# Fitting a helical minibinder to a ferritin-like protein

A helical surface built from alanine, leucine and methionine offers a partner few directional bonds, so recognition depends heavily on fitting nonpolar shapes together while accommodating the polar groups among them. That is the problem posed by this site on a ferritin-like domain-containing protein, addressed here with a 69-residue minibinder. Every structure and binding effect described is a computed prediction, and none has been measured.

Target sequence: MADQNNARSERLLKWLQDAYAMEQEAETMMKAMASRIQNYPHLAARIAQHVQETQGQAASLRQCIEALGGSVPTAKGLFASMTAALHAAGTSLMEDEVVKSVGLSFGFENTEIATYRALVIAAERAAAPDIAAVCGQILQEEIAMARWLEDHQDGLVGAFLNRDETPGAQAKR

Starting binder: SEEEKRVLRGLNRAIRLAERTIEKYKKTDPKKAKTAQMAKNILEKAKGHPVSIARAALRTMLLVLYILQ

Computed backbone of the complex, before any changes:
């Protein structure tokens, strides 16, 4: 019984640490995206808003980690590594950068959704309801961002295509 | 389970795509080749995680590899 509780808390702590590192990578990636967007102001504004949400999420995760007696990590796990790969891929975007950035951002949000669903389950299993509540709140923020991206994709693609067809206009970003 | 088998097959196929992408760019665009290598490593590590997490890694790394094409 005590060994199971230690194992559950240890797994929860490791996944919280990985999620914290993921959010640090996410902040970097999204700040870079927001700074590059020139002709798509609603997208830039929503990403900038989500940067602020991500900063709050990292602060909340730090508190959860410290409540379990841990500290923020020095190495990346699976979640943070996935985010770093997404960020690196984003630096390869070319003529349709803004369209592919929406797809990249949507893919990233689904990674976060999967992460926080797992964290809610792990926190409940470890009898850590306060941590489960924090992870659940973050989960809803990531769902909301994913929905926003999905709802605005068609309009963004249309705006890109209109600019791409216009002599002298920049469509890329 | 059937879901676990499907995800594992998907991971193996995605690893092969990553390998082809590395080969495609290793001499012409080392940055893209490095990113494809990151995707391969992540896909390999995903095999040791629960199916829901492995599926997310699969979908995300397929997106990465698609962007590199």
């Amino acid at each position: 019984m005590a060994d199971q509780n230690n194992a559950r808390s240890e797994r929860l702590l490791k996944w919280l640490q990985d999620a914290y590192a993921m959010e640090q990578e996410a902040e970097t990636m999204m700040k870079a995206m927001a700074s590059r967007i020139q002709n798509y102001p609603h997208l830039a504004a929503r990403i900038a808003q989500h940067v602020q949400e991500t900063q709050g999420q990292a602060a909340s995760l730090r508190q959860c980690i410290e409540a379990l007696g841990g500290s923020v990590p020095t190495a990346k796990g699976l979640f943070a590594s996935m985010t770093a790969a997404l960020h690196a891929a984003g630096t390869s975007l070319m003529e349709d950068e803004v369209v592919k950035s929406v797809g990249l951002s949507f893919g990233f949000e689904n990674t976060e959704i999967a992460t926080y669903r797992a964290l809610v389950i792990a926190a409940e299993r470890a009898a850590a309801p306060d941590i489960a509540a924090v992870c659940g709140q973050i989960l809803q923020e990531e769902i909301a961002m994913a929905r926003w991206l999905e709802d605005h994709q068609d309009g963004l693609v249309g705006a890109f295509l209109n600019r791409d067809e216009t002599p002298g206009a920049q469509a890329k970003r | 389970s059937e879901e676990e088998k499907r995800v594992l097959r998907g991971l193996n196929r995605a690893i092969r795509l990553a390998e082809r992408t590395i080969e495609k760019y290793k001499k012409t665009d080392p940055k893209k080749a490095k990113t494809a290598q990151m995707a391969k490593n992540i896909l390999e590590k995903a095999k040791g995680h629960p199916v829901s997490i492995a599926r997310a890694a699969l979908r995300t790394m397929l997106l990465v590899l698609y962007i590199l094409q």

In the starting model, T35, M38 and I42 of the binder's second helix lie along the target stretch from S81 to A89. The third helix, from I53 to I67, covers target residues including W15, F79, M82, L86 and L104. Each design is compared with the parent sequence, meaning the highest-ranked binder up to that point, and all changes are in the binder.

## 1. K31->H and L68->M

With K31->H in helix 2 and L68->M in helix 3, predicted affinity is essentially unchanged. Histidine keeps the hydrogen bond that lysine makes to target T91, and it also rests against target A88 and hydrogen-bonds to its backbone. L68 only grazes target S92, and M68 finds no lasting partner. The added interactions bring the pair no net benefit, and neither change is kept.

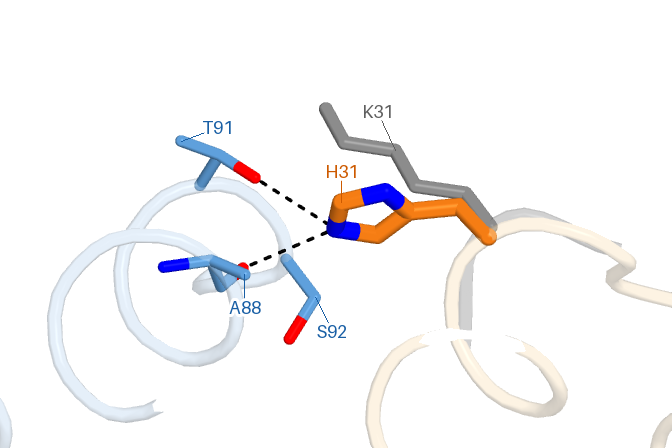
K31->H near target A88, T91 and S92, with the old side chain in gray, the new one in orange and target residues in blue. In every panel, a dashed line is a polar contact in that particular model; a bond that most other predictions lack is treated as absent in the text.

## 2. T60->I

T60->I, in the middle of helix 3, outperforms the parent sequence in silico. Threonine touches target L86 and hydrogen-bonds to target T111. Isoleucine gives up that bond, and in a shifted pose it sits among target E25, T28, M29, M82 and L86.

The shift carries binder I53 from target W15 and A118 to P73 and A75, brings binder S52 against target D18, and separates binder V64 from target A89. Isoleucine is branched like threonine but wholly nonpolar, which plausibly suits a pocket lined with methionine and leucine, although the new pose may share the credit. The change is carried forward.

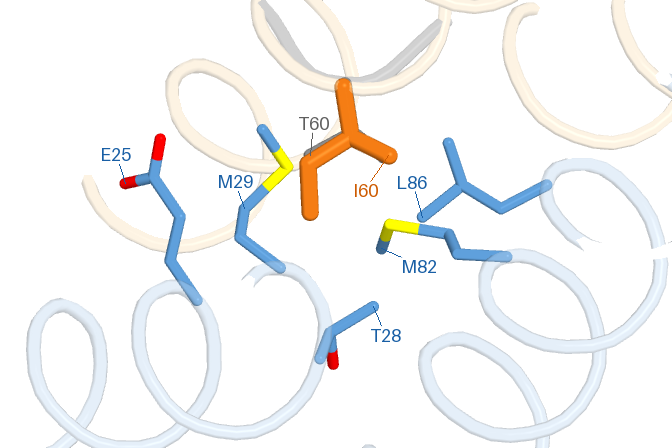
T60->I among target E25, T28, M29, M82 and L86, with the old binder laid onto the new pose.

## 3. A56->F

Predicted affinity is much lower with A56->F, one helical turn before I60. Alanine lies against target E25 and F79. Phenylalanine retains both and reaches target Q24, T28 and M82, but binder I60 loses target T28 and binder S52 loses target D18. The ring probably takes up room needed for the helix to settle, gaining contacts at its neighbours' expense. A56 stays.

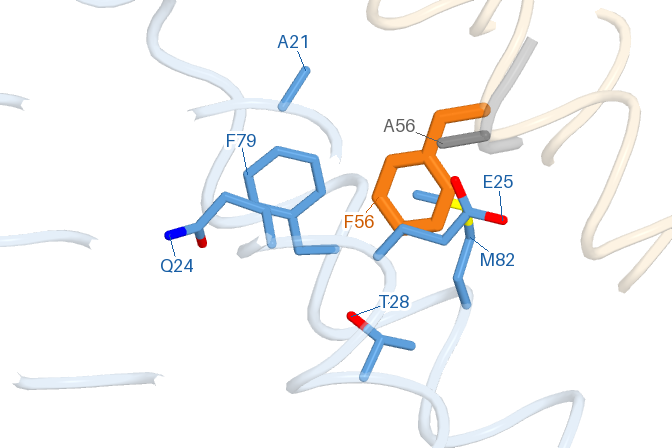
A56->F beside target Q24, E25, T28, F79 and M82.

## 4. I60->F

The design carrying I60->F ranks far worse than the parent sequence. Where isoleucine nestles between target E25, T28, M29, M82 and L86, the phenylalanine variant yields no reliable bound arrangement, so its contacts cannot be read. A reasonable inference is that hydrophobicity alone is insufficient here, and that a broad, rigid ring does not fit. Isoleucine is retained.

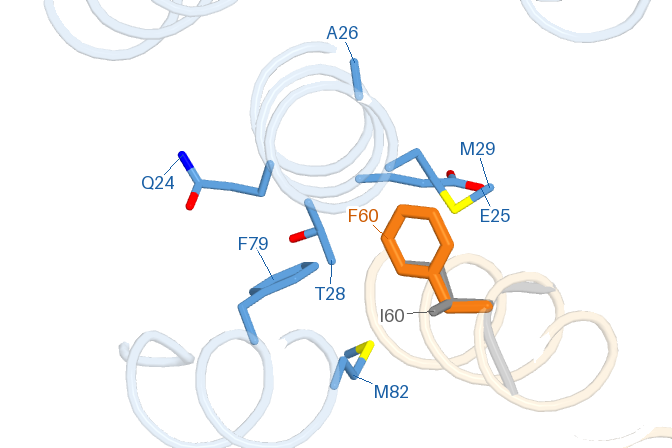
I60->F near target E25, T28, M29 and M82, with the variant laid onto the earlier design's pose.

## 5. I67->Q

Near the end of helix 3, I67->Q scores far below the parent sequence. Isoleucine contacts target A89, whereas glutamine lies against target M94. The pose moves, and at the other end of the helix binder S52 leaves target D18 while binder I53 leaves target P73 and A75. A polar amide is likely a poor partner for alanine's methyl group, and losing that fit may unsettle the whole helix. The change is dropped.

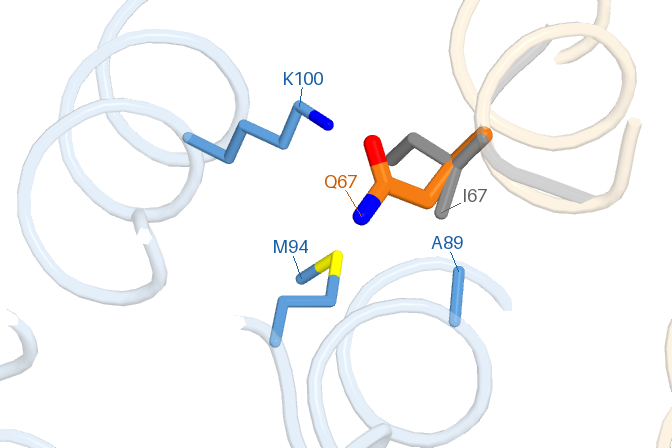
I67->Q near target A89, M94 and K100, with the old binder laid onto the new pose.

## 6. I42->T

I42->T, in helix 2, ranks level with the parent sequence. The smaller, more polar threonine touches target S81 and M82, as isoleucine does. Elsewhere, binder H49 gains a hydrogen bond to the backbone of target A75 and binder A57 meets target L78, while binder I60 loses target L86. The position appears to tolerate a hydroxyl, perhaps because it borders a serine. With no predicted gain, I42 remains.

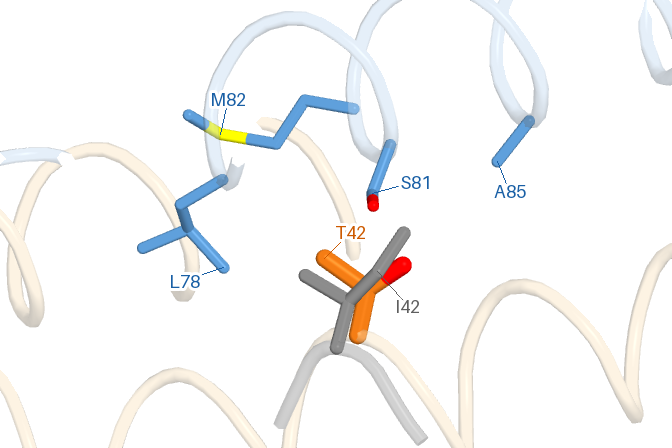
I42->T beside target L78, S81, M82 and A85.

## 7. I67->Y

I67->Y underperforms the parent sequence by a wide margin in silico. Tyrosine leaves isoleucine's partner, target A89, for target K100 and L104. The pose shifts, and binder S52 and I53 lose the same contacts as with glutamine. Since an amide and an aromatic ring fail similarly, this position seems to need a compact aliphatic group that stays beside target A89. I67 is kept.

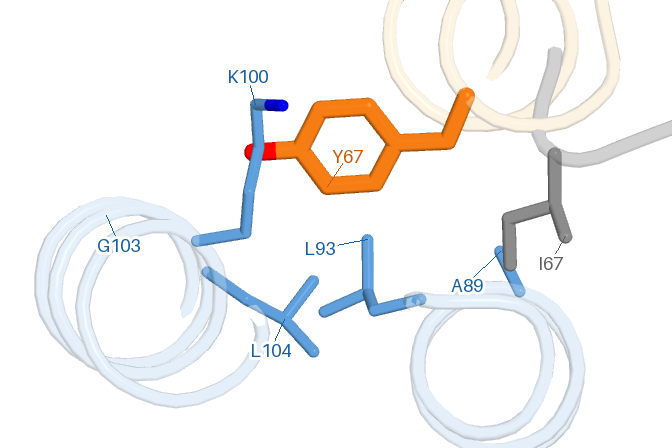
I67->Y among target A89, L93, K100 and L104.

## 8. R13->E

Predicted affinity is higher with R13->E, a charge reversal in helix 1. Neither arginine nor glutamate makes a persistent contact with the target, so the contacts do not explain the gain. The binder is rich in lysine and arginine, and easing repulsion within it is one possible cause. This design becomes the parent sequence.

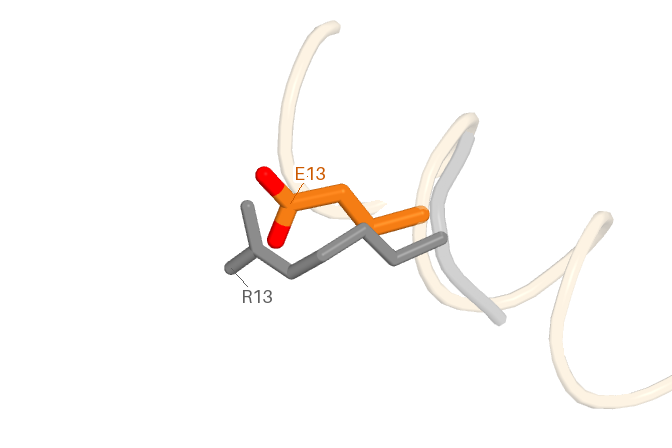
R13->E, with no target residue close enough to be drawn.

## 9. H49->Y

H49->Y, in the loop between helices 2 and 3, ranks much worse than the parent sequence. Histidine touches target A75 and L78. Tyrosine keeps L78 but trades A75 for W15, and the pose shifts.

Binder I53 moves from target A21 to W15 and binder I60 meets target T111, while binder I42 loses target L78 and binder P50 loses target P73. The larger ring may fit poorly beside the target's loop, pushing the binder back toward its starting arrangement. Histidine stays.

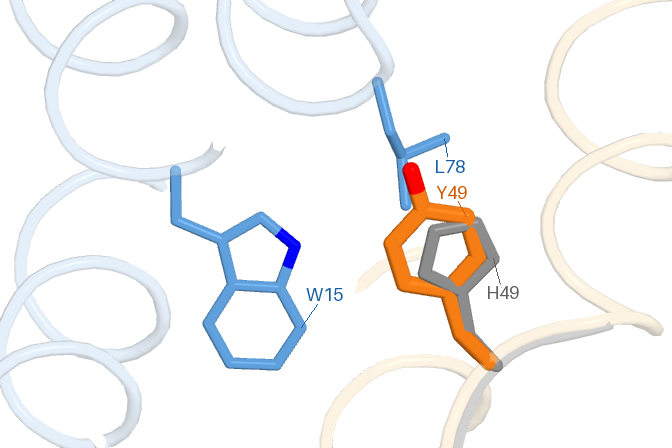
H49->Y near target W15 and L78, with the old binder laid onto the new pose.

## 10. L8->D

With L8->D in helix 1, predicted affinity is far lower. Neither side chain has a steady target partner, yet the pose changes. Binder I53 exchanges target A21 and P73 for W15 and A118, binder P50 loses target P73, and binder I60 meets target T111.

The effect is presumably indirect. Aspartate is charged and a poor helix former, so it may disturb the fold that positions the binding helices. The change is discarded.

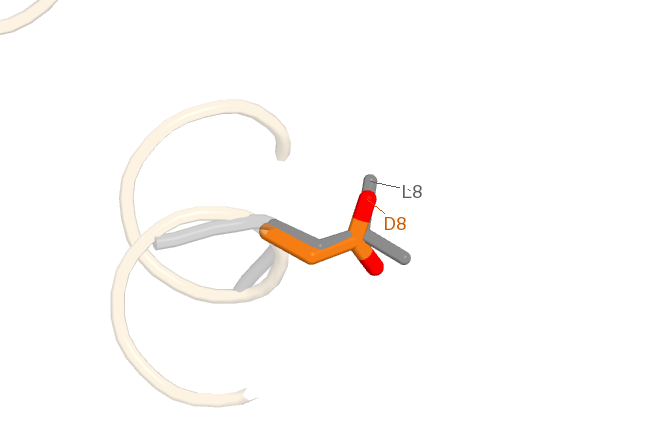
L8->D, with the old binder laid onto the new pose and no target residue near enough to be drawn.

## 11. Q37->K and H49->Y

Combining Q37->K in helix 2 with H49->Y gives a design that scores well below the parent sequence. Position 37 makes no stable target contact as either residue. Y49 holds only target L78, and both it and binder I53 lose target A75. Because H49->Y alone fares similarly, tyrosine is the likely cause, and the lysine does not rescue it. Neither is carried forward.

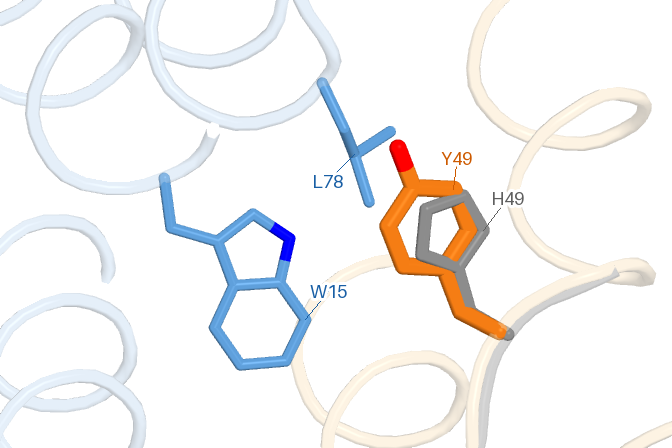
H49->Y near target W15 and L78, with the old binder laid onto the new pose.

## 12. M38->G and R59->E

Together, M38->G in helix 2 and R59->E in helix 3 underperform heavily in silico. In the parent sequence, M38 covers target A84 and A85, and R59 forms a salt bridge with target E25. The variant cannot be placed on the target with confidence.

Glycine removes a nonpolar side chain and tends to loosen a helix, while glutamate would put like charges face to face. Either could be responsible, and both are dropped.

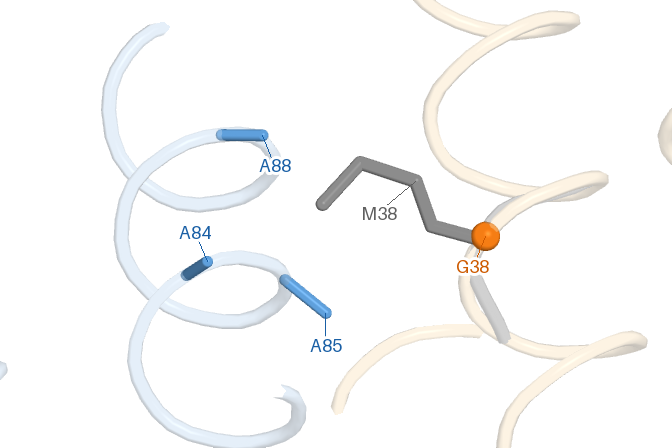
M38->G near target A84, A85 and A88, with the variant laid onto the earlier design's pose.

## 13. E3->K and I60->K

Predicted affinity is much lower when E3->K in helix 1 accompanies I60->K. Binder E3 forms a salt bridge with target K14, which K3 cannot replace. K60 gains a salt bridge to target E25 and still touches target M82, but it gives up target T28, M29 and L86. Binder A56 also loses target E25 and F79.

The new ion pair seems poor compensation for the lost nonpolar contacts, though the broken bridge at position 3 may contribute too. The parent sequence stands.

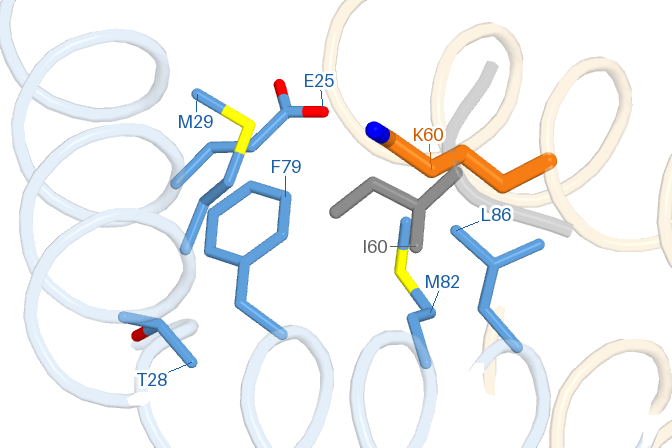
I60->K among target E25, T28, M29, M82 and L86.

## 14. K45->E and L63->F

K45->E in helix 2 and L63->F in helix 3 together score above the parent sequence. Position 45 lies against target L78 as either lysine or glutamate. Phenylalanine keeps leucine's contacts with target L86 and L104 and extends to target M29. Binder M38 gains target A88, while binder I42 loses target L78 and binder P50 loses target P73.

Methionine sits well against aromatic rings, and there seems to be room for one here. The glutamate also lowers the binder's positive charge, however, and neither change is tested alone. Both are carried forward.

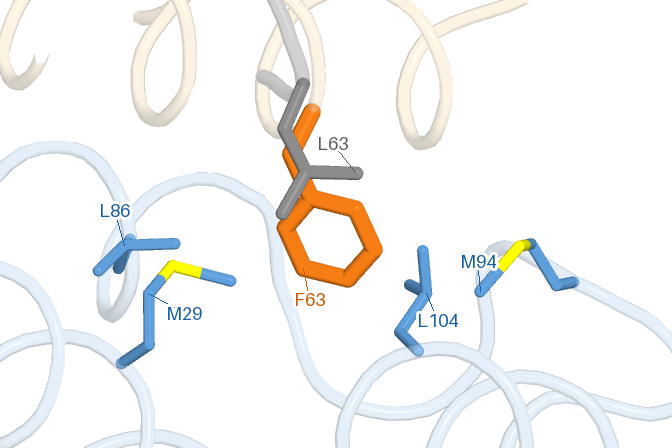
L63->F among target M29, L86, M94 and L104.

## 15. M38->F and A46->R

The pairing of M38->F and A46->R, both in helix 2, ranks far worse than the parent sequence. M38 spreads across target A84, A85 and A88, and A46 just brushes target L78. The variant gives no dependable model of the complex. A rigid ring may sit badly on the shallow alanine surface, or the long, charged arginine may crowd target L78. Their effects cannot be separated, and neither is kept.

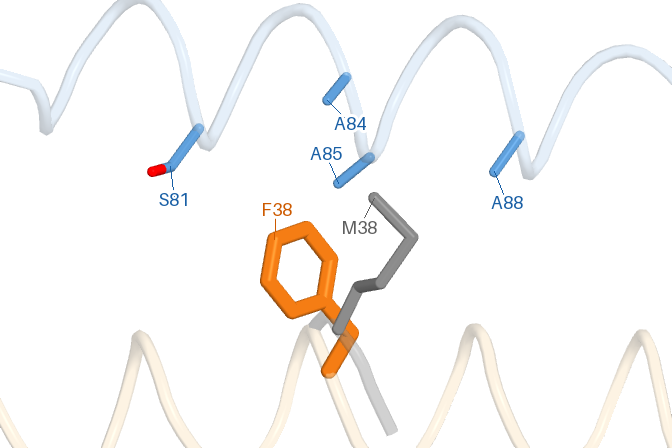
M38->F near target S81, A84, A85 and A88, with the variant laid onto the earlier design's pose.

## The resulting binder

The best design overall is design 14, which carries R13->E, K45->E, T60->I and L63->F. It ranks far better than the starting binder, and its interface is predicted with confidence.

Final sequence: SEEEKRVLRGLNEAIRLAERTIEKYKKTDPKKAKTAQMAKNILEEAKGHPVSIARAALRIMLFVLYILQ

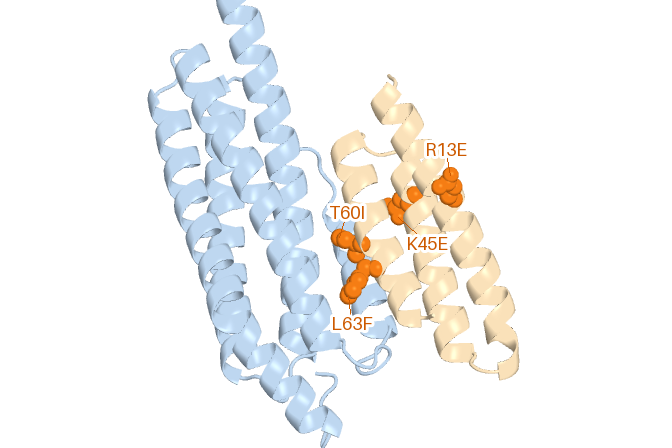
The final complex, with the target in pale blue, the binder in pale orange and side chains that differ from the start as orange spheres.

## What this target wants from a binder

The predictions favor a largely nonpolar face on helix 3, with each side chain sized to its place. Position 60 does best with isoleucine, set among target E25, T28, M29, M82 and L86. Position 56 favors a small alanine, and position 67 an aliphatic group beside target A89 and M94. Position 63 accepts an aromatic ring against target M29, L86 and L104. Binder I53, A57, M61 and V64 complete this face, with R59 pairing with target E25.

On helix 2, binder T35, M38 and I42 cover the target's alanine-rich stretch, and position 42 tolerates threonine. In the loop, histidine is favored over tyrosine at 49, next to target A75 and L78. Away from the interface, the predictions favor leucine at 8 and glutamate at 13.

They disfavor phenylalanine at 56 or 60, glutamine or tyrosine at 67, and aspartate at 8. Lysine at 3 or 60, glycine or phenylalanine at 38, arginine at 46 and glutamate at 59 are also suspect, though each appears only alongside another change. An added contact is a poor guide by itself, particularly when it displaces the neighbouring residues from the target.